# Recognition of a COQ10 START domain by a minibinder

An arginine projects from a loop of the coenzyme Q-binding protein COQ10 START domain-containing protein from Synechococcales, offering a partner both a charged tip and a long hydrocarbon stem. This protein is the target of a 91-residue minibinder, varied here one edit at a time. All structures are computed models, and all binding outcomes are predicted rather than measured.

Target sequence: MFSIPEQSNGLEPIEQQIERLPNATRRLAAQLRLPLEIEEVWAVLTDYDRLTSFIPNLISSRVVSREGLEVVLEQEGAQRFAGLRFTAKVTLELRERRPDGMLDFRMVSGDFRRFEGAWFVCPDPLGGVRLRYEVLIQACRGMPIGLIEQRLKEDLSMNLRAVAAEALKRTNMAAAQAEAAIY

Starting binder sequence: MLKLVYDKNVEKFFKKKGIDPEEEAKIAEEKMEKNGGGIAIFYDKKDNLFVFVKRKGKLYAVLAVNIADYDDDEFEEKTEKEIKKLLGIKN

This is the structural model for those sequences.
Amino acid sequence: MFSIPEQSNGLEPIEQQIERLPNATRRLAAQLRLPLEIEEVWAVLTDYDRLTSFIPNLISSRVVSREGLEVVLEQEGAQRFAGLRFTAKVTLELRERRPDGMLDFRMVSGDFRRFEGAWFVCPDPLGGVRLRYEVLIQACRGMPIGLIEQRLKEDLSMNLRAVAAEALKRTNMAAAQAEAAIY
Amino acid sequence: MLKLVYDKNVEKFFKKKGIDPEEEAKIAEEKMEKNGGGIAIFYDKKDNLFVFVKRKGKLYAVLAVNIADYDDDEFEEKTEKEIKKLLGIKN
Repeated sequence: MFSIPEQSNGLEPIEQQIERLPNATRRLAAQLRLPLEIEEVWAVLTDYDRLTSFIPNLISSRVVSREGLEVVLEQEGAQRFAGLRFTAKVTLELRERRPDGMLDFRMVSGDFRRFEGAWFVCPDPLGGVRLRYEVLIQACRGMPIGLIEQRLKEDLSMNLRAVAAEALKRTNMAAAQAEAAIY
Repeated sequence: MLKLVYDKNVEKFFKKKGIDPEEEAKIAEEKMEKNGGGIAIFYDKKDNLFVFVKRKGKLYAVLAVNIADYDDDEFEEKTEKEIKKLLGIKN
């Protein structure tokens, strides 16, 4: 059985940060370097209706509307702490800024006061792609975000690894199909 | 409706404000049913904040306060403390 250890896969370790801010607010970030091309990662990130097939703890993800590079997405996630189930629904406005390697989002309605951030898919000077996720979350008053803070950190890490694994999987399948087609 | 449970501090708040605990519990259960979750957090029109938790077939009113008395970080700390107490979790 293989996990994704920091050095054994040729992948850079996940760097992650959490910052506690006033007024029930958390800023989280994580990044990972991948031996892939930008388009291979971007295709996974923008496959919104299929995110639930590989992102853990995501109950639903559905495109409600699209106008050019602006997408409205409804998502619902769940977390558990000590037997309590926490759920959150968000309606996000996303902008697909592919030339900048950025997929930014903000909540226009949902179960938080604020939920906004971005995915970044950029070339790394050492080769490959650096995949980064940043999010700012401001809880509603009384919401016990401190109880689930460690789970949010773990989920951030798991979500980055899930995107990476899906992109590698799709790239390996495409390479195998292209080789077979030569014959 | 699930059996409603609350301590003396919450009971005093309900009585002081003239709040019917069963009516607030109905609101909490409706929110939990819609969200599929085990926690409901909401306000009334008089800025009273309520936190309800569903656990082991019972409905707990774990916090009832007026929001004018606290800031956001105080709410987070107070809510966390009361839920940890309900769950038997030490700091």

The arginine, Arg141, begins a stretch of target loop and helix running to Leu147, which meets the binder's third helix and first strand. A neighbouring target strand, Leu84 to Thr87, forms hydrogen bonds with the binder's backbone from Asn35 to Gly38. Each edit is compared with the parent sequence, meaning the best design up to that step.

## 1. Gly38 to Asp

Gly38, in the binder loop before the first strand, makes a backbone-to-backbone hydrogen bond with target Arg85. Predicted binding strength for the Asp variant is higher than for the parent sequence, and the edit is carried forward.

Asp38 keeps that bond, adds hydrogen bonding to the Arg85 backbone and rests against target Leu84 and Arg85. A firmer hold on the strand probably outweighs the packing lost elsewhere, at target Pro144 and Gly146.

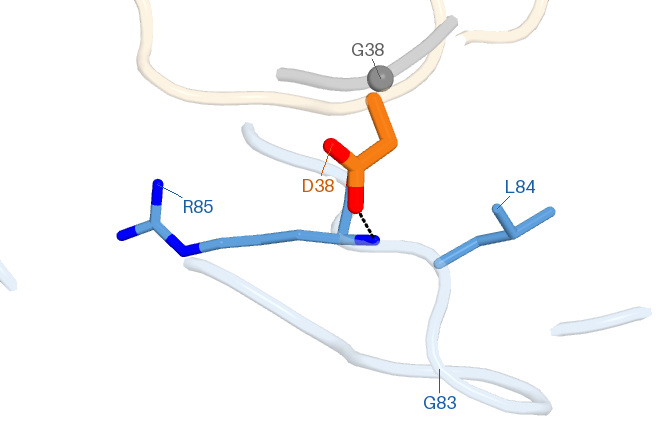
Gly38 to Asp, with the old residue in gray, the new side chain in orange and target Gly83, Leu84 and Arg85 in blue. The close-ups each come from a single predicted structure, whose polar contacts are dashed; only those that persist from model to model count as bonds in the text.

## 2. Glu80 to Leu

Glu80, in the binder's third helix, lies against target Leu147. Computed against the parent sequence, Leu here is strongly negative for binding, so Glu stays.

Leu80 touches target Gly146 as well as Leu147, and the backbone of binder Ile67 gains a hydrogen bond to target Arg141. These contacts do not explain the large penalty.

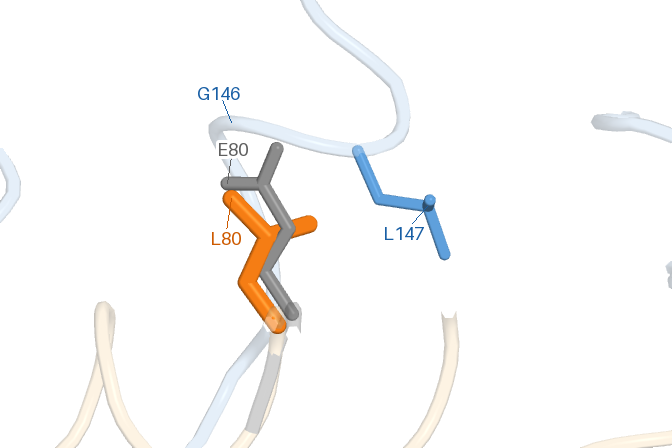
Glu80 to Leu, beside target Gly146 and Leu147.

## 3. Ile39 to Glu

Ile39, on the binder's first strand, sits against target Leu84 and Phe86. With Glu in its place, affinity is expected to decrease, and the edit is dropped.

Glu39 only grazes target Ala82, Gly83 and Leu84. The binder shifts, and its Asp38 loses the hydrogen bonds to target Arg85. A carboxylate is costly to strip of water, which likely makes it a poor match for this hydrophobic patch.

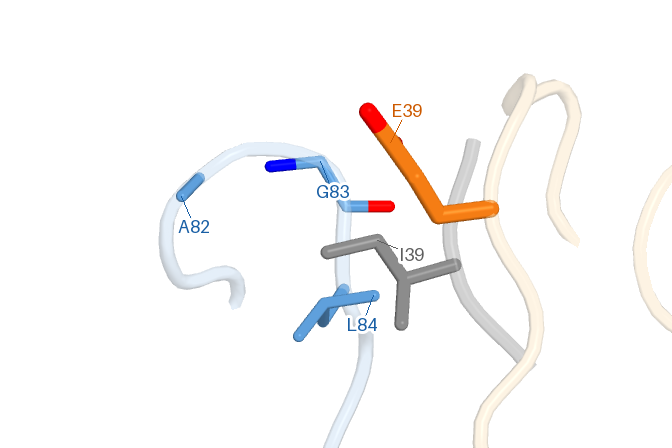
Ile39 to Glu near target Ala82, Gly83 and Leu84, with the parent binder overlaid on the new pose.

## 4. Leu49 to Arg

Leu49, on the binder's second strand, lightly brushes target Arg141 and Gly142. Modelled binding for the Arg variant is far weaker than for the parent sequence, so Leu remains.

Arg49 finds no lasting partner on the target, and the binder moves, pulling its Asp38 away from target Leu84 and Arg85. Placing a long, positive side chain near Arg141 may be what unsettles the complex.

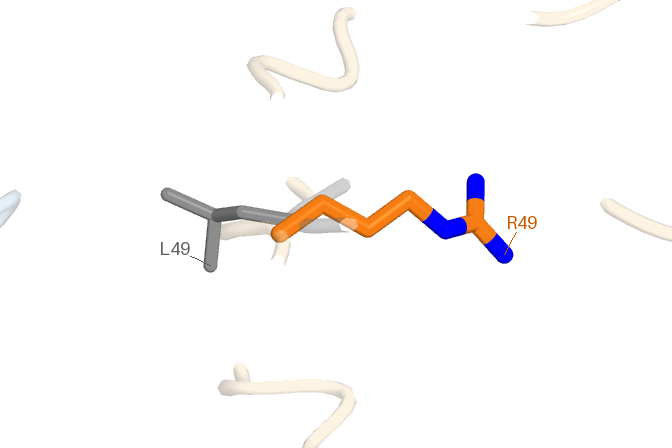
Leu49 to Arg, with the parent binder overlaid on the new pose and no target residue near enough to draw.

## 5. Ile83 to Arg

Ile83, in the binder's third helix, nestles against target Pro144 and Leu147. The computed effect of Arg is strongly negative for binding, and the parent sequence stands.

The variant cannot be placed reliably on the target, so its contacts are unknown. Plausibly, the nonpolar surface formed by proline and leucine cannot accommodate a bulky charged group.

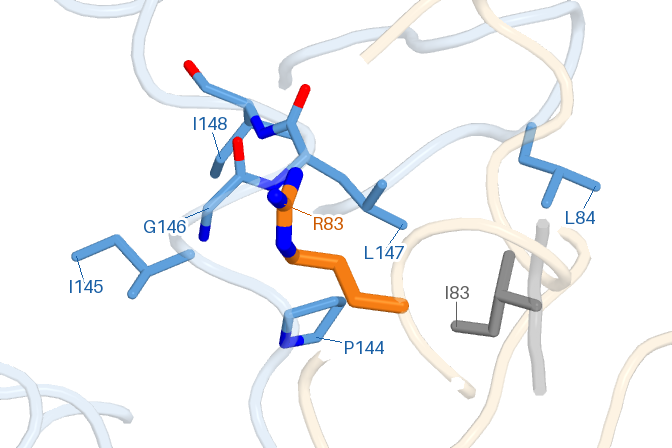
Ile83 to Arg, overlaid on the parent's pose, with target Leu84 and Pro144 through Ile148.

## 6. Glu80 to Ile

Binder Glu80, resting on target Leu147, now gives way to a β-branched side chain. Affinity is predicted to stay about the same, and Glu is retained.

Ile80 reaches target Pro144, Gly146 and Leu147, while binder Glu76 loses its packing on target Ile145; the changes may cancel. Since Ile also removes the charge, the penalty for Leu in step 2 more likely reflects side-chain shape.

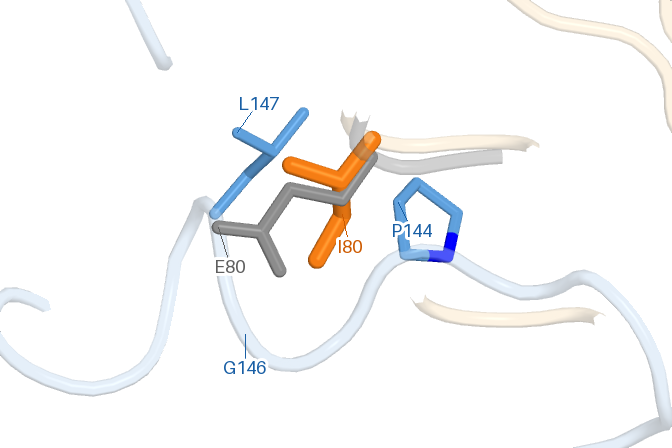
Glu80 to Ile, beside target Pro144, Gly146 and Leu147.

## 7. Asp38 to Thr

Binder Asp38 lies against target Leu84 and Arg85 and hydrogen bonds to the latter's backbone. Predicted binding strength for the Thr variant is lower than for the parent sequence, so Asp stays.

Thr38 preserves the hydrogen bonds but loses the packing, and a new bond from the backbone of binder Tyr70 to target Arg141 does not compensate. Both Gly and Thr lack this packing, suggesting that it contributes to the advantage of Asp.

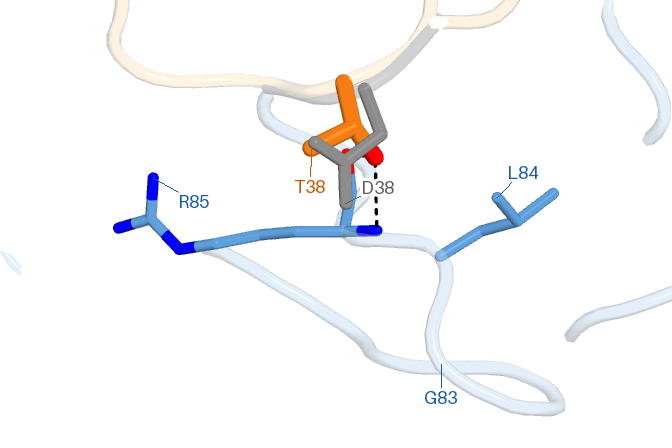
Asp38 to Thr, beside target Gly83, Leu84 and Arg85.

## 8. Ile89 to Trp

Ile89, in the binder's terminal loop, touches target Phe81. Computed against the parent sequence, Trp is essentially neutral for binding and is not adopted.

Trp89 contacts target Ala82 instead, as does binder Leu87, and binder Arg55 reaches target Leu84. This edge of the interface seems able to trade one nonpolar contact for another.

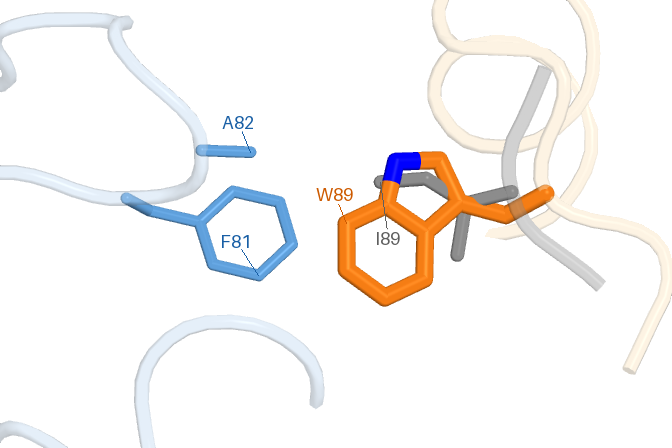
Ile89 to Trp, beside target Phe81 and Ala82.

## 9. Glu76 to Trp

Glu76, in the binder's third helix, forms a salt bridge with target Arg26, leans on Ile145 and hydrogen bonds to the Gly146 backbone. With Trp here, affinity is expected to fall sharply, so Glu is kept.

Trp76 lies instead against target Asn23 and Ala24 and bonds to the Cys140 backbone. Binder Asp72 loses its contact with Asn23, and Asp73 its hydrogen bonds to Asn23 and Ala24. The large ring probably does harm both by removing the charge pair and by displacing its neighbours.

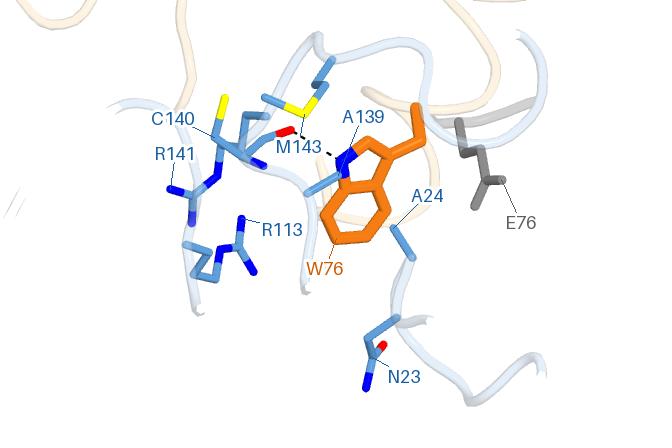
Glu76 to Trp, among target residues including Asn23, Ala24, Cys140 and Arg141.

## 10. Lys12 to Ile

Lys12, in the binder's first helix, has no persistent contact with the target. Modelled binding for the Ile variant is about level with the parent sequence, which is retained.

Ile12 likewise stays clear of the target, presumably the reason its chemistry matters little.

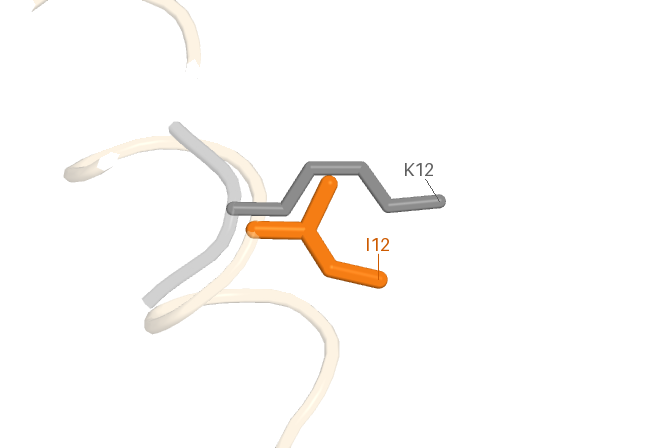
Lys12 to Ile, with no target residue near enough to draw.

## 11. Ile41 to Asn

Ile41, on the binder's first strand, contacts target Gly142 and Met143. The computed effect of Asn is positive for binding, and the edit joins the parent sequence.

Asn41 stays against Gly142 and hydrogen bonds to the backbone of target Arg141. Binder Ile39, Leu49 and Val51 gain packing on target Pro144, Arg141 and Gly142 respectively, although binder Glu76 and Thr79 lose their bonds to the target backbone. A small amide likely suits the loop's exposed peptide groups and lets the binder's sheet settle closer.

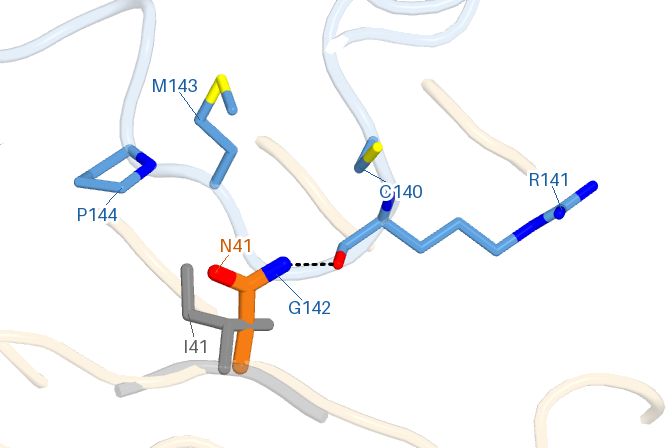
Ile41 to Asn, beside the target loop from Cys140 to Pro144.

## 12. Val53 to Ala

Val53, on the binder's second strand, meets target Leu84. On shortening it to Ala, affinity is predicted to decrease, so Val remains.

Ala53 no longer holds a target contact, and binder Ile39 slips off target Pro144. A lone methyl group appears too small to fill this part of the hydrophobic interface.

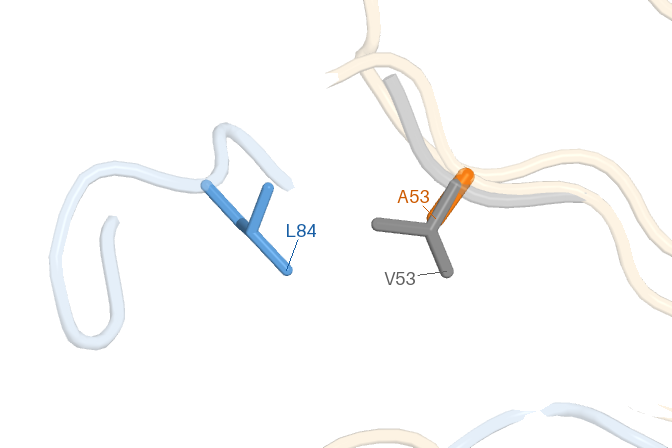
Val53 to Ala, beside target Leu84.

## 13. Gly37 to Tyr

Gly37, in the binder loop facing the target strand, just skims Arg85 and Thr87. Predicted binding strength for the Tyr variant is lower than for the parent sequence, and Gly stays.

Tyr37 rests on target Phe86, binder Ile39 reaches target Leu84, and binder Asp38 forms a salt bridge with Arg85. However, binder Lys54 also comes close to that arginine. Repulsion between these positive charges, or the loss of glycine's backbone freedom, may outweigh the gains.

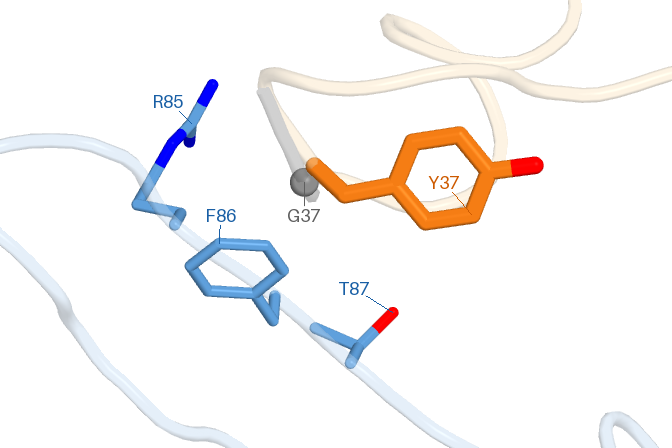
Gly37 to Tyr, beside target Arg85, Phe86 and Thr87.

## 14. Gly36 to Trp

Gly36, in the same binder loop, hydrogen bonds through its backbone to target Arg85. Computed against the parent sequence, Trp is negative for binding and is set aside.

Trp36 keeps the bond and adds nothing, so the contacts leave the result unexplained. The loop may need a conformation that glycine adopts more easily.

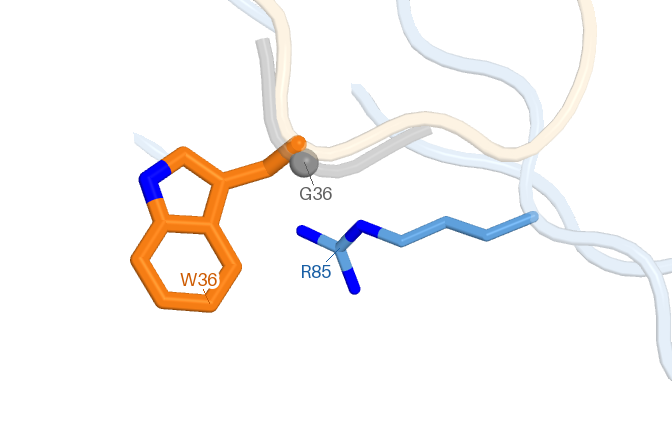
Gly36 to Trp, beside target Arg85.

## 15. Phe75 to Ile

Phe75, in the binder's third helix, lies against target Arg141. With Ile in its place, affinity is expected to increase, and the edit is carried forward.

Ile75 touches the same arginine, so no new partner accounts for the gain. The more compact aliphatic side chain may simply fit better there than the ring.

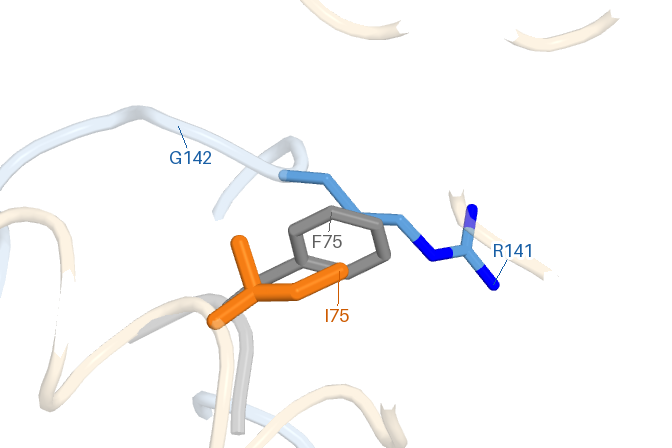
Phe75 to Ile, beside target Arg141 and Gly142.

## 16. Ile75 to Ser

Binder Ile75, in contact with target Arg141, gives way to a small polar residue. Modelled binding for the Ser variant is far weaker than for the parent sequence, so Ile is kept.

Ser75 loses Arg141 and only grazes target Gly142. Binder Leu49 gains contact with Gly142 and binder Glu76 regains its bond to target Gly146, without making up the loss. Taken together, Phe, Ile and Ser suggest that this position needs enough nonpolar bulk to reach the arginine.

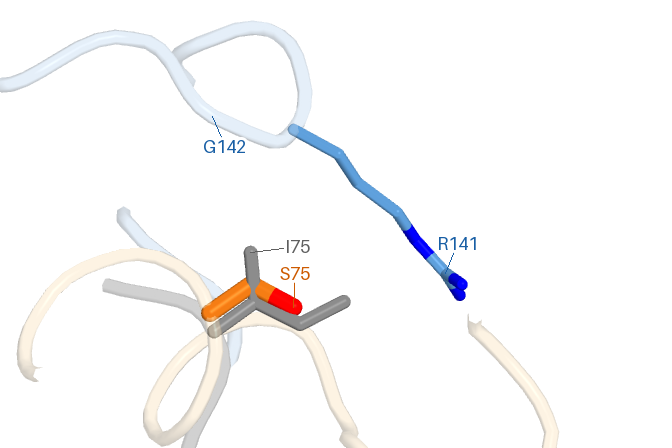
Ile75 to Ser, beside target Arg141 and Gly142.

## What the target asks of a binder

The best design combines Gly38 to Asp, Ile41 to Asn and Phe75 to Ile. It is predicted to bind far better than the starting design, and its interface is modelled with confidence.

Final binder sequence: MLKLVYDKNVEKFFKKKGIDPEEEAKIAEEKMEKNGGDIANFYDKKDNLFVFVKRKGKLYAVLAVNIADYDDDEIEEKTEKEIKKLLGIKN

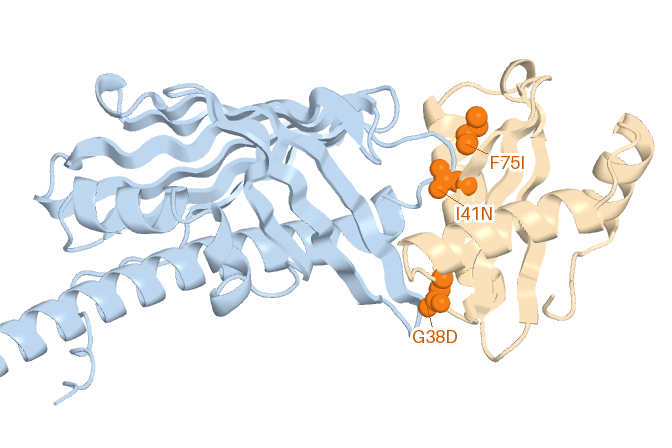
The final complex, with the target in pale blue, the binder in pale orange and the side chains that differ from the start as orange spheres.

Around target Arg141, the predictions favor a mixture of nonpolar and polar partners. Binder Ile75 and Leu49 supply aliphatic packing, Asn41 offers an amide to the arginine's backbone, and Tyr43 and Asp72, neither varied here, add a hydrogen bond and a complementary charge. Nearby, acidic binder Glu76 pairs with target Arg26.

Along the target strand, they favor glycines at binder positions 36 and 37, followed by an Asp38 that both packs and hydrogen bonds. Target Leu84, Phe86, Pro144 and Leu147 are best met by branched hydrophobic side chains, supplied by binder Ile39, Val53 and Ile83. Binder positions 12 and 89 tolerate the replacements tried, while position 80 accepts Glu or Ile but fares badly with Leu.

The predictions disfavor Glu at binder position 39, Arg at 49 or 83, large aromatic rings at 36, 37 or 76, and side chains too short to reach the target at 53 or 75.